Side-chain substitutions in a minibinder for a HEAT repeat protein

The target is a HEAT repeat domain-containing protein from Cyclobacteriaceae, or possibly one domain of it.

Target sequence: ALGKMKDPAMLDNFRRIYEADESYLVKAQALIAIGENGNQSQLRFLTEASKVRSPRNTLKIAAERAMELIRNPNP

Starting binder sequence: SESEREDLEKLVASLSKLAKKVPKNSKSRKRLDSLIKRARKILKDHGDSKEGLSEILKIASEIIRILAAA

Folding the sequences together gives this model.
Amino acid sequence: ALGKMKDPAMLDNFRRIYEADESYLVKAQALIAIGENGNQSQLRFLTEASKVRSPRNTLKIAAERAMELIRNPNP
Amino acid sequence: SESEREDLEKLVASLSKLAKKVPKNSKSRKRLDSLIKRARKILKDHGDSKEGLSEILKIASEIIRILAAA
Repeated sequence: ALGKMKDPAMLDNFRRIYEADESYLVKAQALIAIGENGNQSQLRFLTEASKVRSPRNTLKIAAERAMELIRNPNP
Repeated sequence: SESEREDLEKLVASLSKLAKKVPKNSKSRKRLDSLIKRARKILKDHGDSKEGLSEILKIASEIIRILAAA
């Protein structure tokens, strides 16, 4: 059977939502979506997102949670 | 809290704006409209409770997944 690449376009689209939207809350939800649907290939991107200044550390918290989801996918 | 409720109201409003870019006749748009309606009802009925706010965040996550697939 062919490998199913069900999510490569989705991961790109999550990143596009993160990059384009002005709302830190929408950006945070996009980061969480990357954590829920991504893999170790997104860890570098998420690390950089965790450094972005945001109100109440909104992006840092979301990025760190997303990285935890990738590192521990079935807690 | 009042601050968390206000943030979630802004989040839902922002997601509604994104949803309007999805074609009106599509299955994705129908699902988005339904989820947004449900999130707004929870804000109205349970917006002061931790359980209500948590449910809205779960709905927001599903909305993002649909937007990414659309």

None of these binders was made or tested, so every structure and binding effect described here is a prediction.

Step 1. The binder variant with L to W at position 15 and I to M at position 64 is predicted to lose much of its affinity for the target. In the starting design, L15 in helix 1 rests against target V26, and I64 in helix 3 against target F14 and Q29. The variant has no reliable bound arrangement, so either the bulky indole or the more flexible methionine could be responsible. The starting design remains the running best.

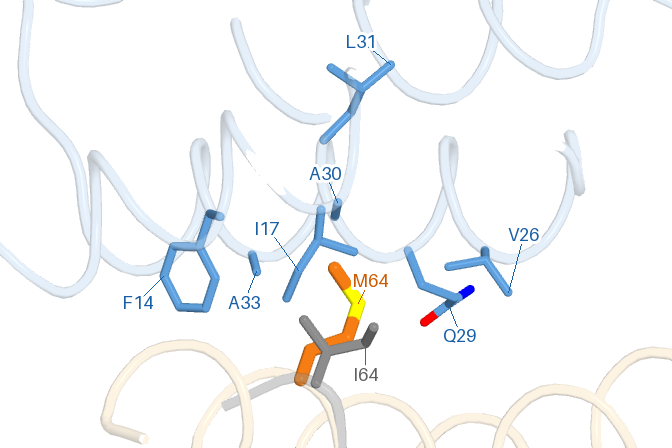
I to M at binder position 64, overlaid on the earlier pose near target F14, Q29 and A30, with the old side chain gray, the new one orange and target residues blue. Dashes in these pictures mark polar contacts in a single prediction; the text counts only contacts that most of the models share.

Step 2. With D to E at position 7, S to R at position 14 and A to W at position 68, the predicted interface is far worse than that of the running best. Binder D7 originally touches target L25 and forms a salt bridge with target R56, while binder S14 grazes target S23 and V26. Binder A68 lies against target N13 and F14, with a backbone hydrogen bond to N13. All three side chains grow, so crowding is plausible, but the variant cannot be placed well enough to tell where.

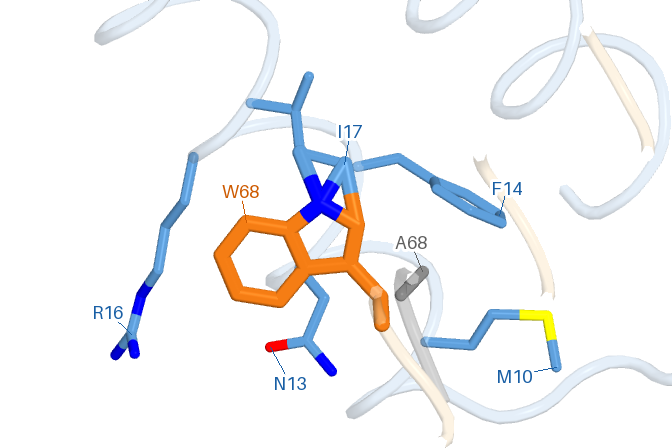
A to W at binder position 68, beside target M10, N13, F14 and I17.

Step 3. The variant with L to E at position 18 is expected to associate with the target far less readily. Binder L18, in helix 1, only brushes target D21 and V26, yet replacing it leaves no credible complex. A carboxylate here may be repelled by D21 and poorly accommodated beside the nonpolar V26. Losing leucine could also weaken the binder's own core.

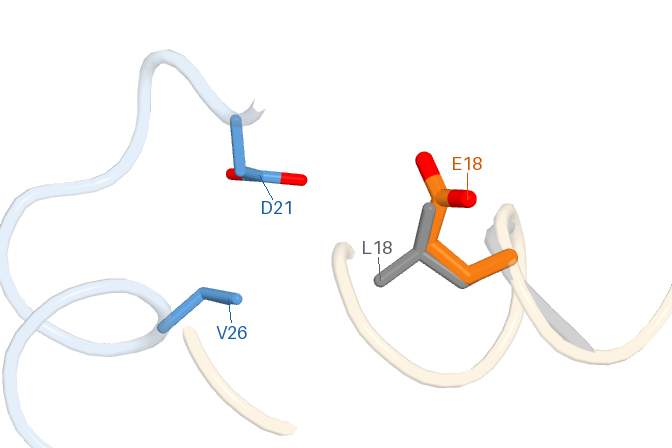
L to E at binder position 18, overlaid on the earlier pose near target D21 and V26.

Step 4. L to Y at position 11 and R to T at position 65, placed in the running best, shift predicted binding unfavorably. Binder L11 nestles among target L25, V26 and Q29, and binder R65 lies against target M10. Tyrosine may fit the leucine's site poorly, or threonine may be too short to reach the target. With the variant's placement uncertain, these explanations cannot be separated.

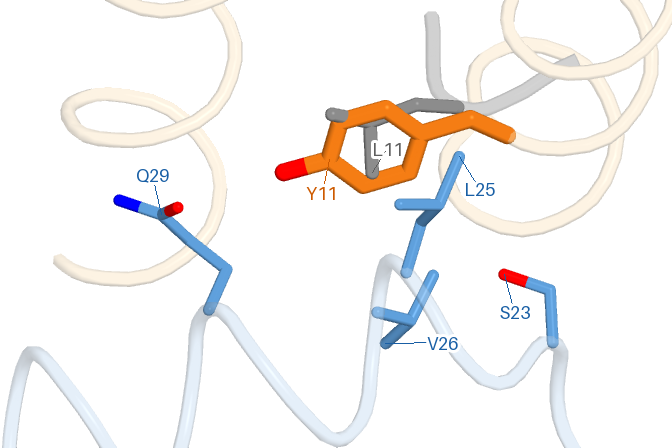
L to Y at binder position 11, beside target L25, V26 and Q29.

Step 5. Swapping in S to I at position 14, R to M at position 65 and A to L at position 68 severely impairs modelled binding. All three substitutions add hydrophobic character, near target S23 and V26, M10, and N13 and F14, respectively. No convincing complex emerges. Nonpolar surface helps only where it fits, and this step alone does not show which side chain is the obstacle.

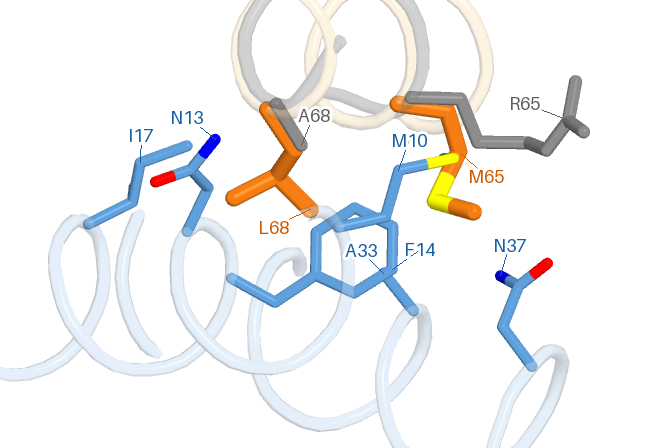
A to L at binder position 68 and R to M at position 65, overlaid on the earlier pose near target M10, N13 and F14.

Step 6. With R to I at position 65, the binder is predicted to hold the target much more tightly. The arginine lay against target M10, whereas the isoleucine meets target F14, and binder A68 and A69 now contact M10. Removing a long, charged side chain probably lets this end of helix 3 settle against the two nonpolar residues. This variant becomes the running best.

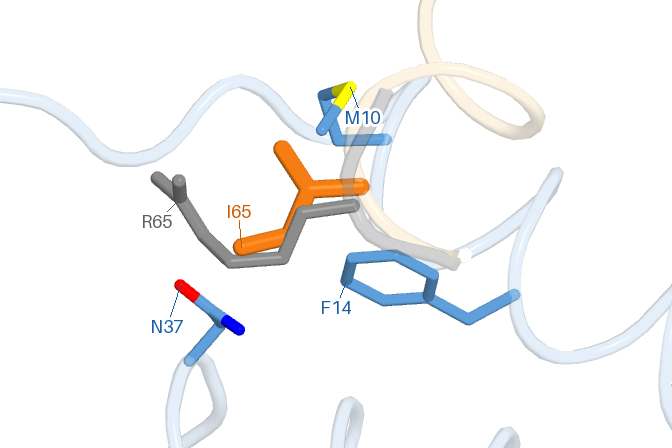
R to I at binder position 65, beside target M10, F14 and N37.

Step 7. The variant with D to W at position 7, I to W at position 65 and A to Y at position 68 is predicted to lose affinity sharply. It gives up the carboxylate that pairs with target R56 and puts two large rings where the binder meets target M10, N13 and F14. Either lost charge pairing or crowding could explain why no dependable pose is found. The running best stands.

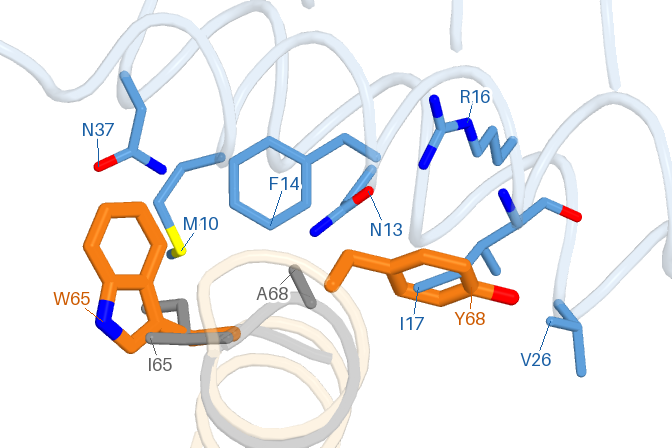
A to Y at binder position 68 and I to W at position 65, overlaid on the earlier pose near target M10, N13 and F14.

Step 8. With I to L at position 64 and A to E at position 68, the interface is likely to be much poorer than that of the running best. The first substitution moves a side-chain branch beside target F14 and Q29. The second brings length and charge to the spot where alanine meets target M10, N13 and F14. Burying a carboxylate is usually costly, but the complex is too uncertain to assign the loss to either substitution.

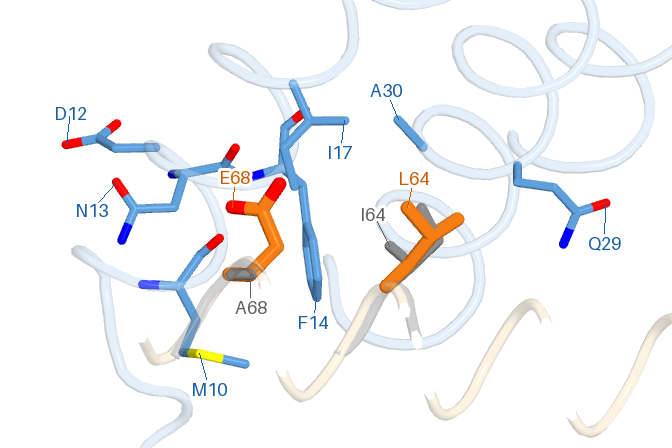
I to L at binder position 64 and A to E at position 68, overlaid on the earlier pose near target N13, F14 and Q29.

Step 9. The variant with only A to L at position 68 is expected to associate far less readily, and it finds no well-defined place on the target. Alanine lets the binder's backbone come close enough to hydrogen-bond with target N13 while the residue also touches target M10 and F14. Leucine adds no charge, so size is the likely problem. That reading also fits the losses with tryptophan, tyrosine and glutamate here, although those came with other substitutions.

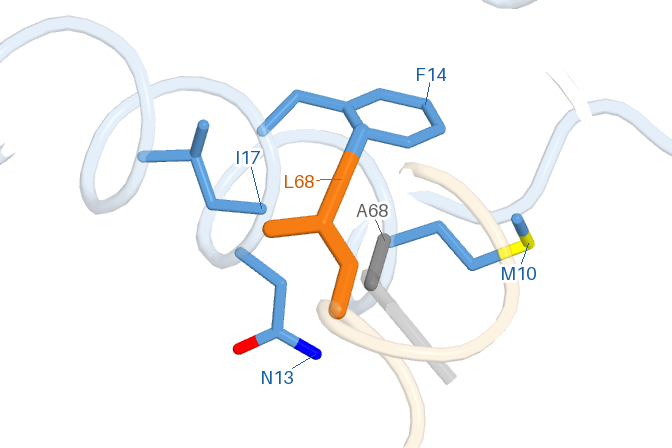
A to L at binder position 68, beside target M10, N13, F14 and I17.

Step 10. L to Y at position 11 and A to H at position 60 together shift predicted binding strongly for the worse. Binder L11 contacts target L25, V26 and Q29, while binder A60 just reaches Q29 from helix 3. Two rings may overfill the space around that glutamine, though no trustworthy pose is available to confirm it. Tyrosine at position 11 has now appeared in two losing variants, but in neither alone.

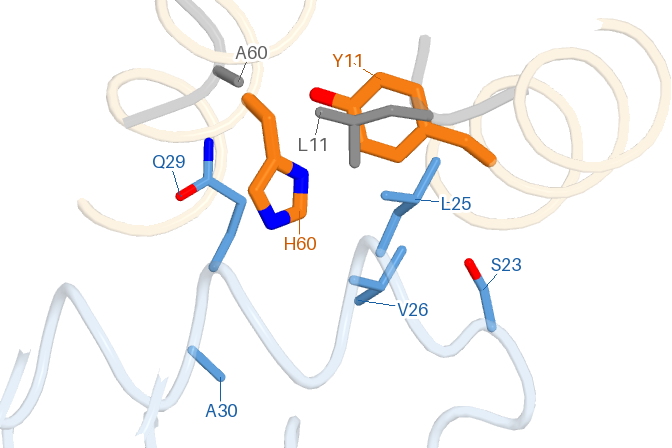
L to Y at binder position 11 and A to H at position 60, beside target L25, V26 and Q29.

Step 11. Swapped into the running best, I to L at position 64 greatly impairs computed binding. Isoleucine contacts target F14 and Q29. Leucine keeps Q29 but trades F14 for target I17, and binder A69 loses its contact with target M10. Since the two side chains are isomers, shape probably matters here: moving the branch seems to disturb how helix 3 sits on the target.

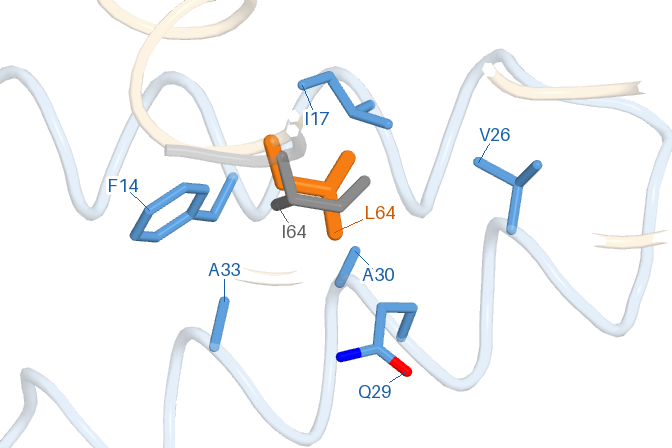
I to L at binder position 64, beside target F14, I17 and Q29.

Step 12. With V in place of I at position 64, the binder is predicted to hold the target more loosely, though the loss is smaller than with leucine. Valine retains the contacts with target F14 and Q29, so a change of partners does not explain the result. It shares isoleucine's beta branch but has one carbon fewer, and probably fills the site less completely. Isoleucine stays.

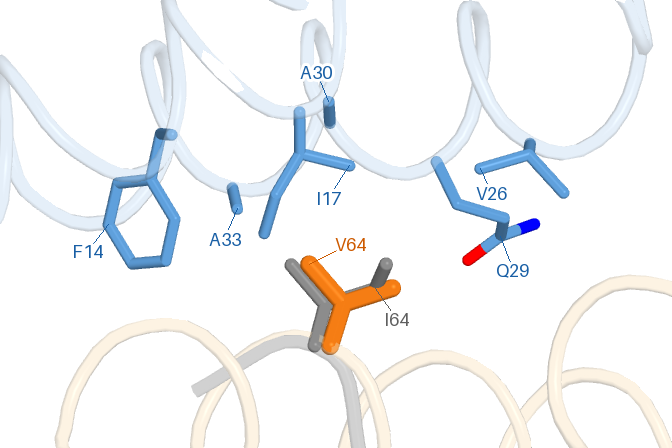
I to V at binder position 64, beside target F14, I17 and Q29.

Step 13. The variant with L to Y at position 15, L to T at position 57 and A to L at position 69 is predicted to gain affinity. Binder L15 only skimmed target V26, whereas tyrosine lies against both V26 and Q29. Threonine gives up the leucine's marginal contact with Q29, and L69 touches target M10 as alanine did. Elsewhere, binder K10 gains target L25 and binder I64 gains target I17 and A30, while binder I65 draws away from F14 and A68 from M10. The tyrosine's broader contact is a plausible contributor, but it is not isolated. All three substitutions enter the running best.

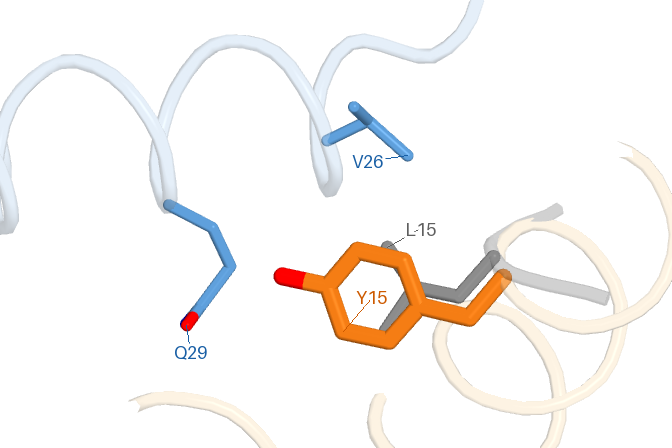
L to Y at binder position 15, beside target V26 and Q29.

Step 14. With D to W at position 7, S to M at position 14 and I to Y at position 64, the predicted interface is far worse. Binder I64 now sits among target F14, I17, Q29 and A30, an enclosure that may be too small for tyrosine. The variant also loses the charge that pairs with target R56 and adds bulk near target S23 and V26. It has no settled pose, so the cause remains open.

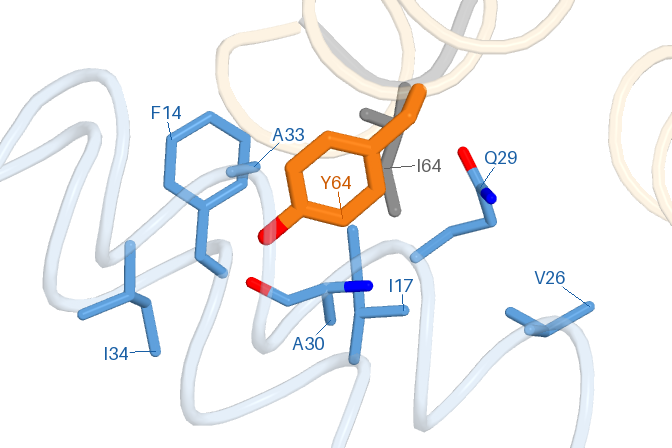
I to Y at binder position 64, overlaid on the earlier pose near target F14, I17, Q29 and A30.

Step 15. The variant with I to Y at position 65 and L back to A at position 69 is expected to associate more readily than the running best. Binder I65 was only in glancing contact with target M10, F14 and N37. Tyrosine lies against target F14 and A33 and hydrogen-bonds to target E36 and N37, so its ring and hydroxyl appear well matched to a nonpolar patch with a polar rim. Binder A69 keeps the contact with M10, and A68 regains it. In helix 1, binder Y15 adds a hydrogen bond to target Q29, and L18 closes on target D21. Both substitutions are carried forward, and their separate contributions are unknown.

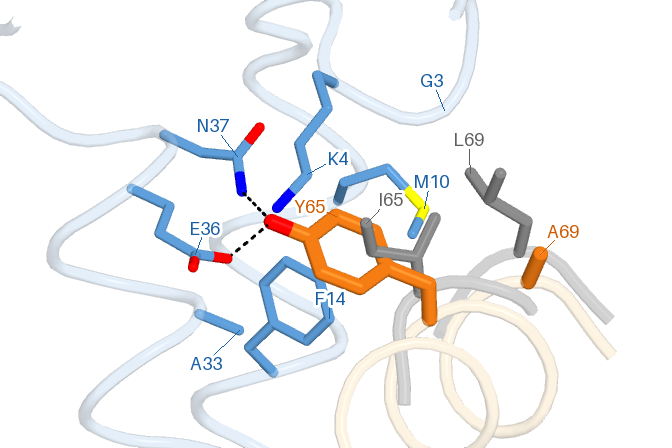
I to Y at binder position 65 and L to A at position 69, beside target M10, F14, A33, E36 and N37.

Step 16. Y to D at position 65 and L to M at position 67, placed in the running best, cause a large unfavorable shift in predicted binding. Aspartate only grazes target M10 and F14, losing the tyrosine's packing and both its hydrogen bonds. Methionine, like the leucine before it, scarcely reaches target I17. The binder moves, and its Y15 bond to target Q29 and L18 contact with target D21 disappear. The contacts point to position 65, where a short acid seems ill suited to the surface near target F14 and E36, but an effect of methionine cannot be excluded.

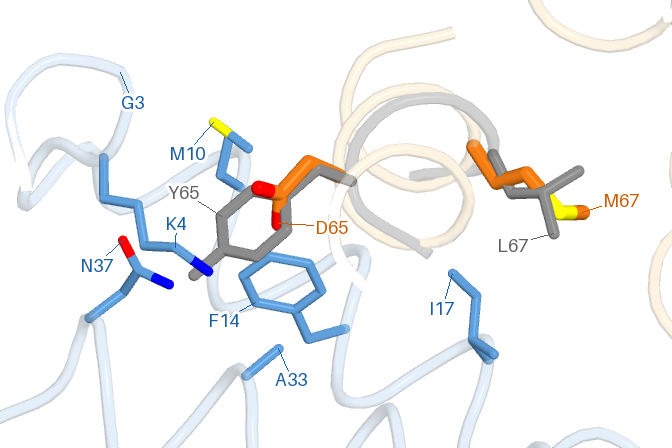
Y to D at binder position 65 and L to M at position 67, beside target M10, F14, I17 and N37.

Step 17. Swapping in L to M at position 11, A to H at position 60 and A to E at position 68 badly impairs modelled binding. The first two substitutions alter the binder's surface around target L25, V26 and Q29, and the third enlarges the residue facing target M10, N13 and F14. The absence of a reliable complex agrees with the limited room inferred at position 68, although any of the three could contribute.

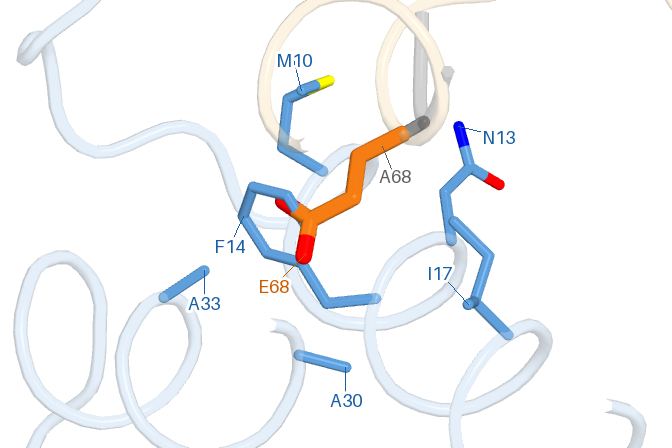
A to E at binder position 68, overlaid on the earlier pose near target M10, N13 and F14.

Step 18. With I to V at position 64, Y to F at position 65 and A to N at position 69, the binder is predicted to hold the target much more loosely. Valine shortens the side chain facing target I17 and Q29, a substitution already unfavorable alone. Phenylalanine lacks the hydroxyl for bonding to target E36 and N37, and asparagine puts a polar group by target M10. No clear pose results, and the combined loss does not reveal how much the hydroxyl is worth.

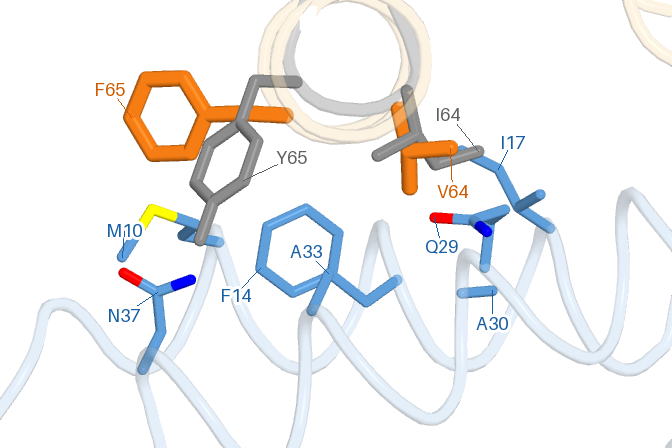
Y to F at binder position 65 and I to V at position 64, beside target F14, I17, Q29 and N37.

The best design overall is that of step 15, which has a confidently modelled interface and is predicted to bind far better than the starting design. It differs from the start by L to Y at position 15, L to T at position 57 and R to Y at position 65.

Final binder sequence: SESEREDLEKLVASYSKLAKKVPKNSKSRKRLDSLIKRARKILKDHGDSKEGLSEITKIASEIIYILAAA

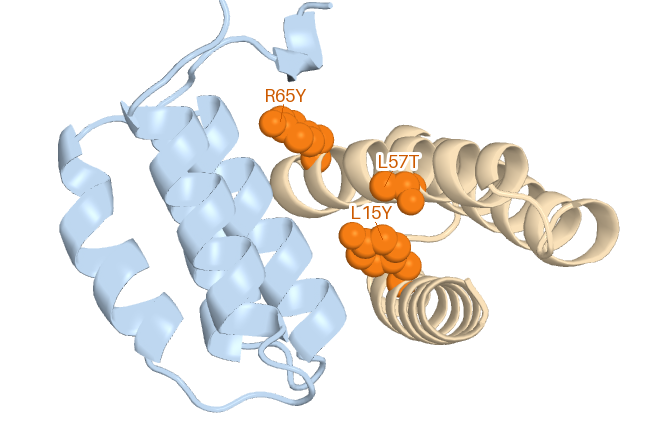
The whole final complex, with the target pale blue, the binder pale orange and the side chains that differ from the start as orange spheres.

The predictions favor a binder that meets this target with two helices. On helix 1, the favored design has an acid at position 7 to pair with target R56, and K10 and L11 against target L25, with L11 also reaching V26 and Q29. Tyrosine at position 15 covers V26 and hydrogen-bonds to Q29, and leucine at position 18 lies by target D21 and V26. Of these positions, only 18 was varied alone, and glutamate there is strongly disfavored.

On helix 3, the predictions favor isoleucine at position 64, against target I17 and Q29, over either leucine or valine. Position 65 does better with isoleucine than with arginine, and the best design has tyrosine there, covering target F14 and A33 while bonding to E36 and N37. Position 68 favors alanine, which keeps the backbone close to target N13, and alanine at position 69 suffices to contact target M10. The main things to avoid are added bulk at position 68, a change of shape at position 64 and an acid at position 18 or, less certainly, at position 65.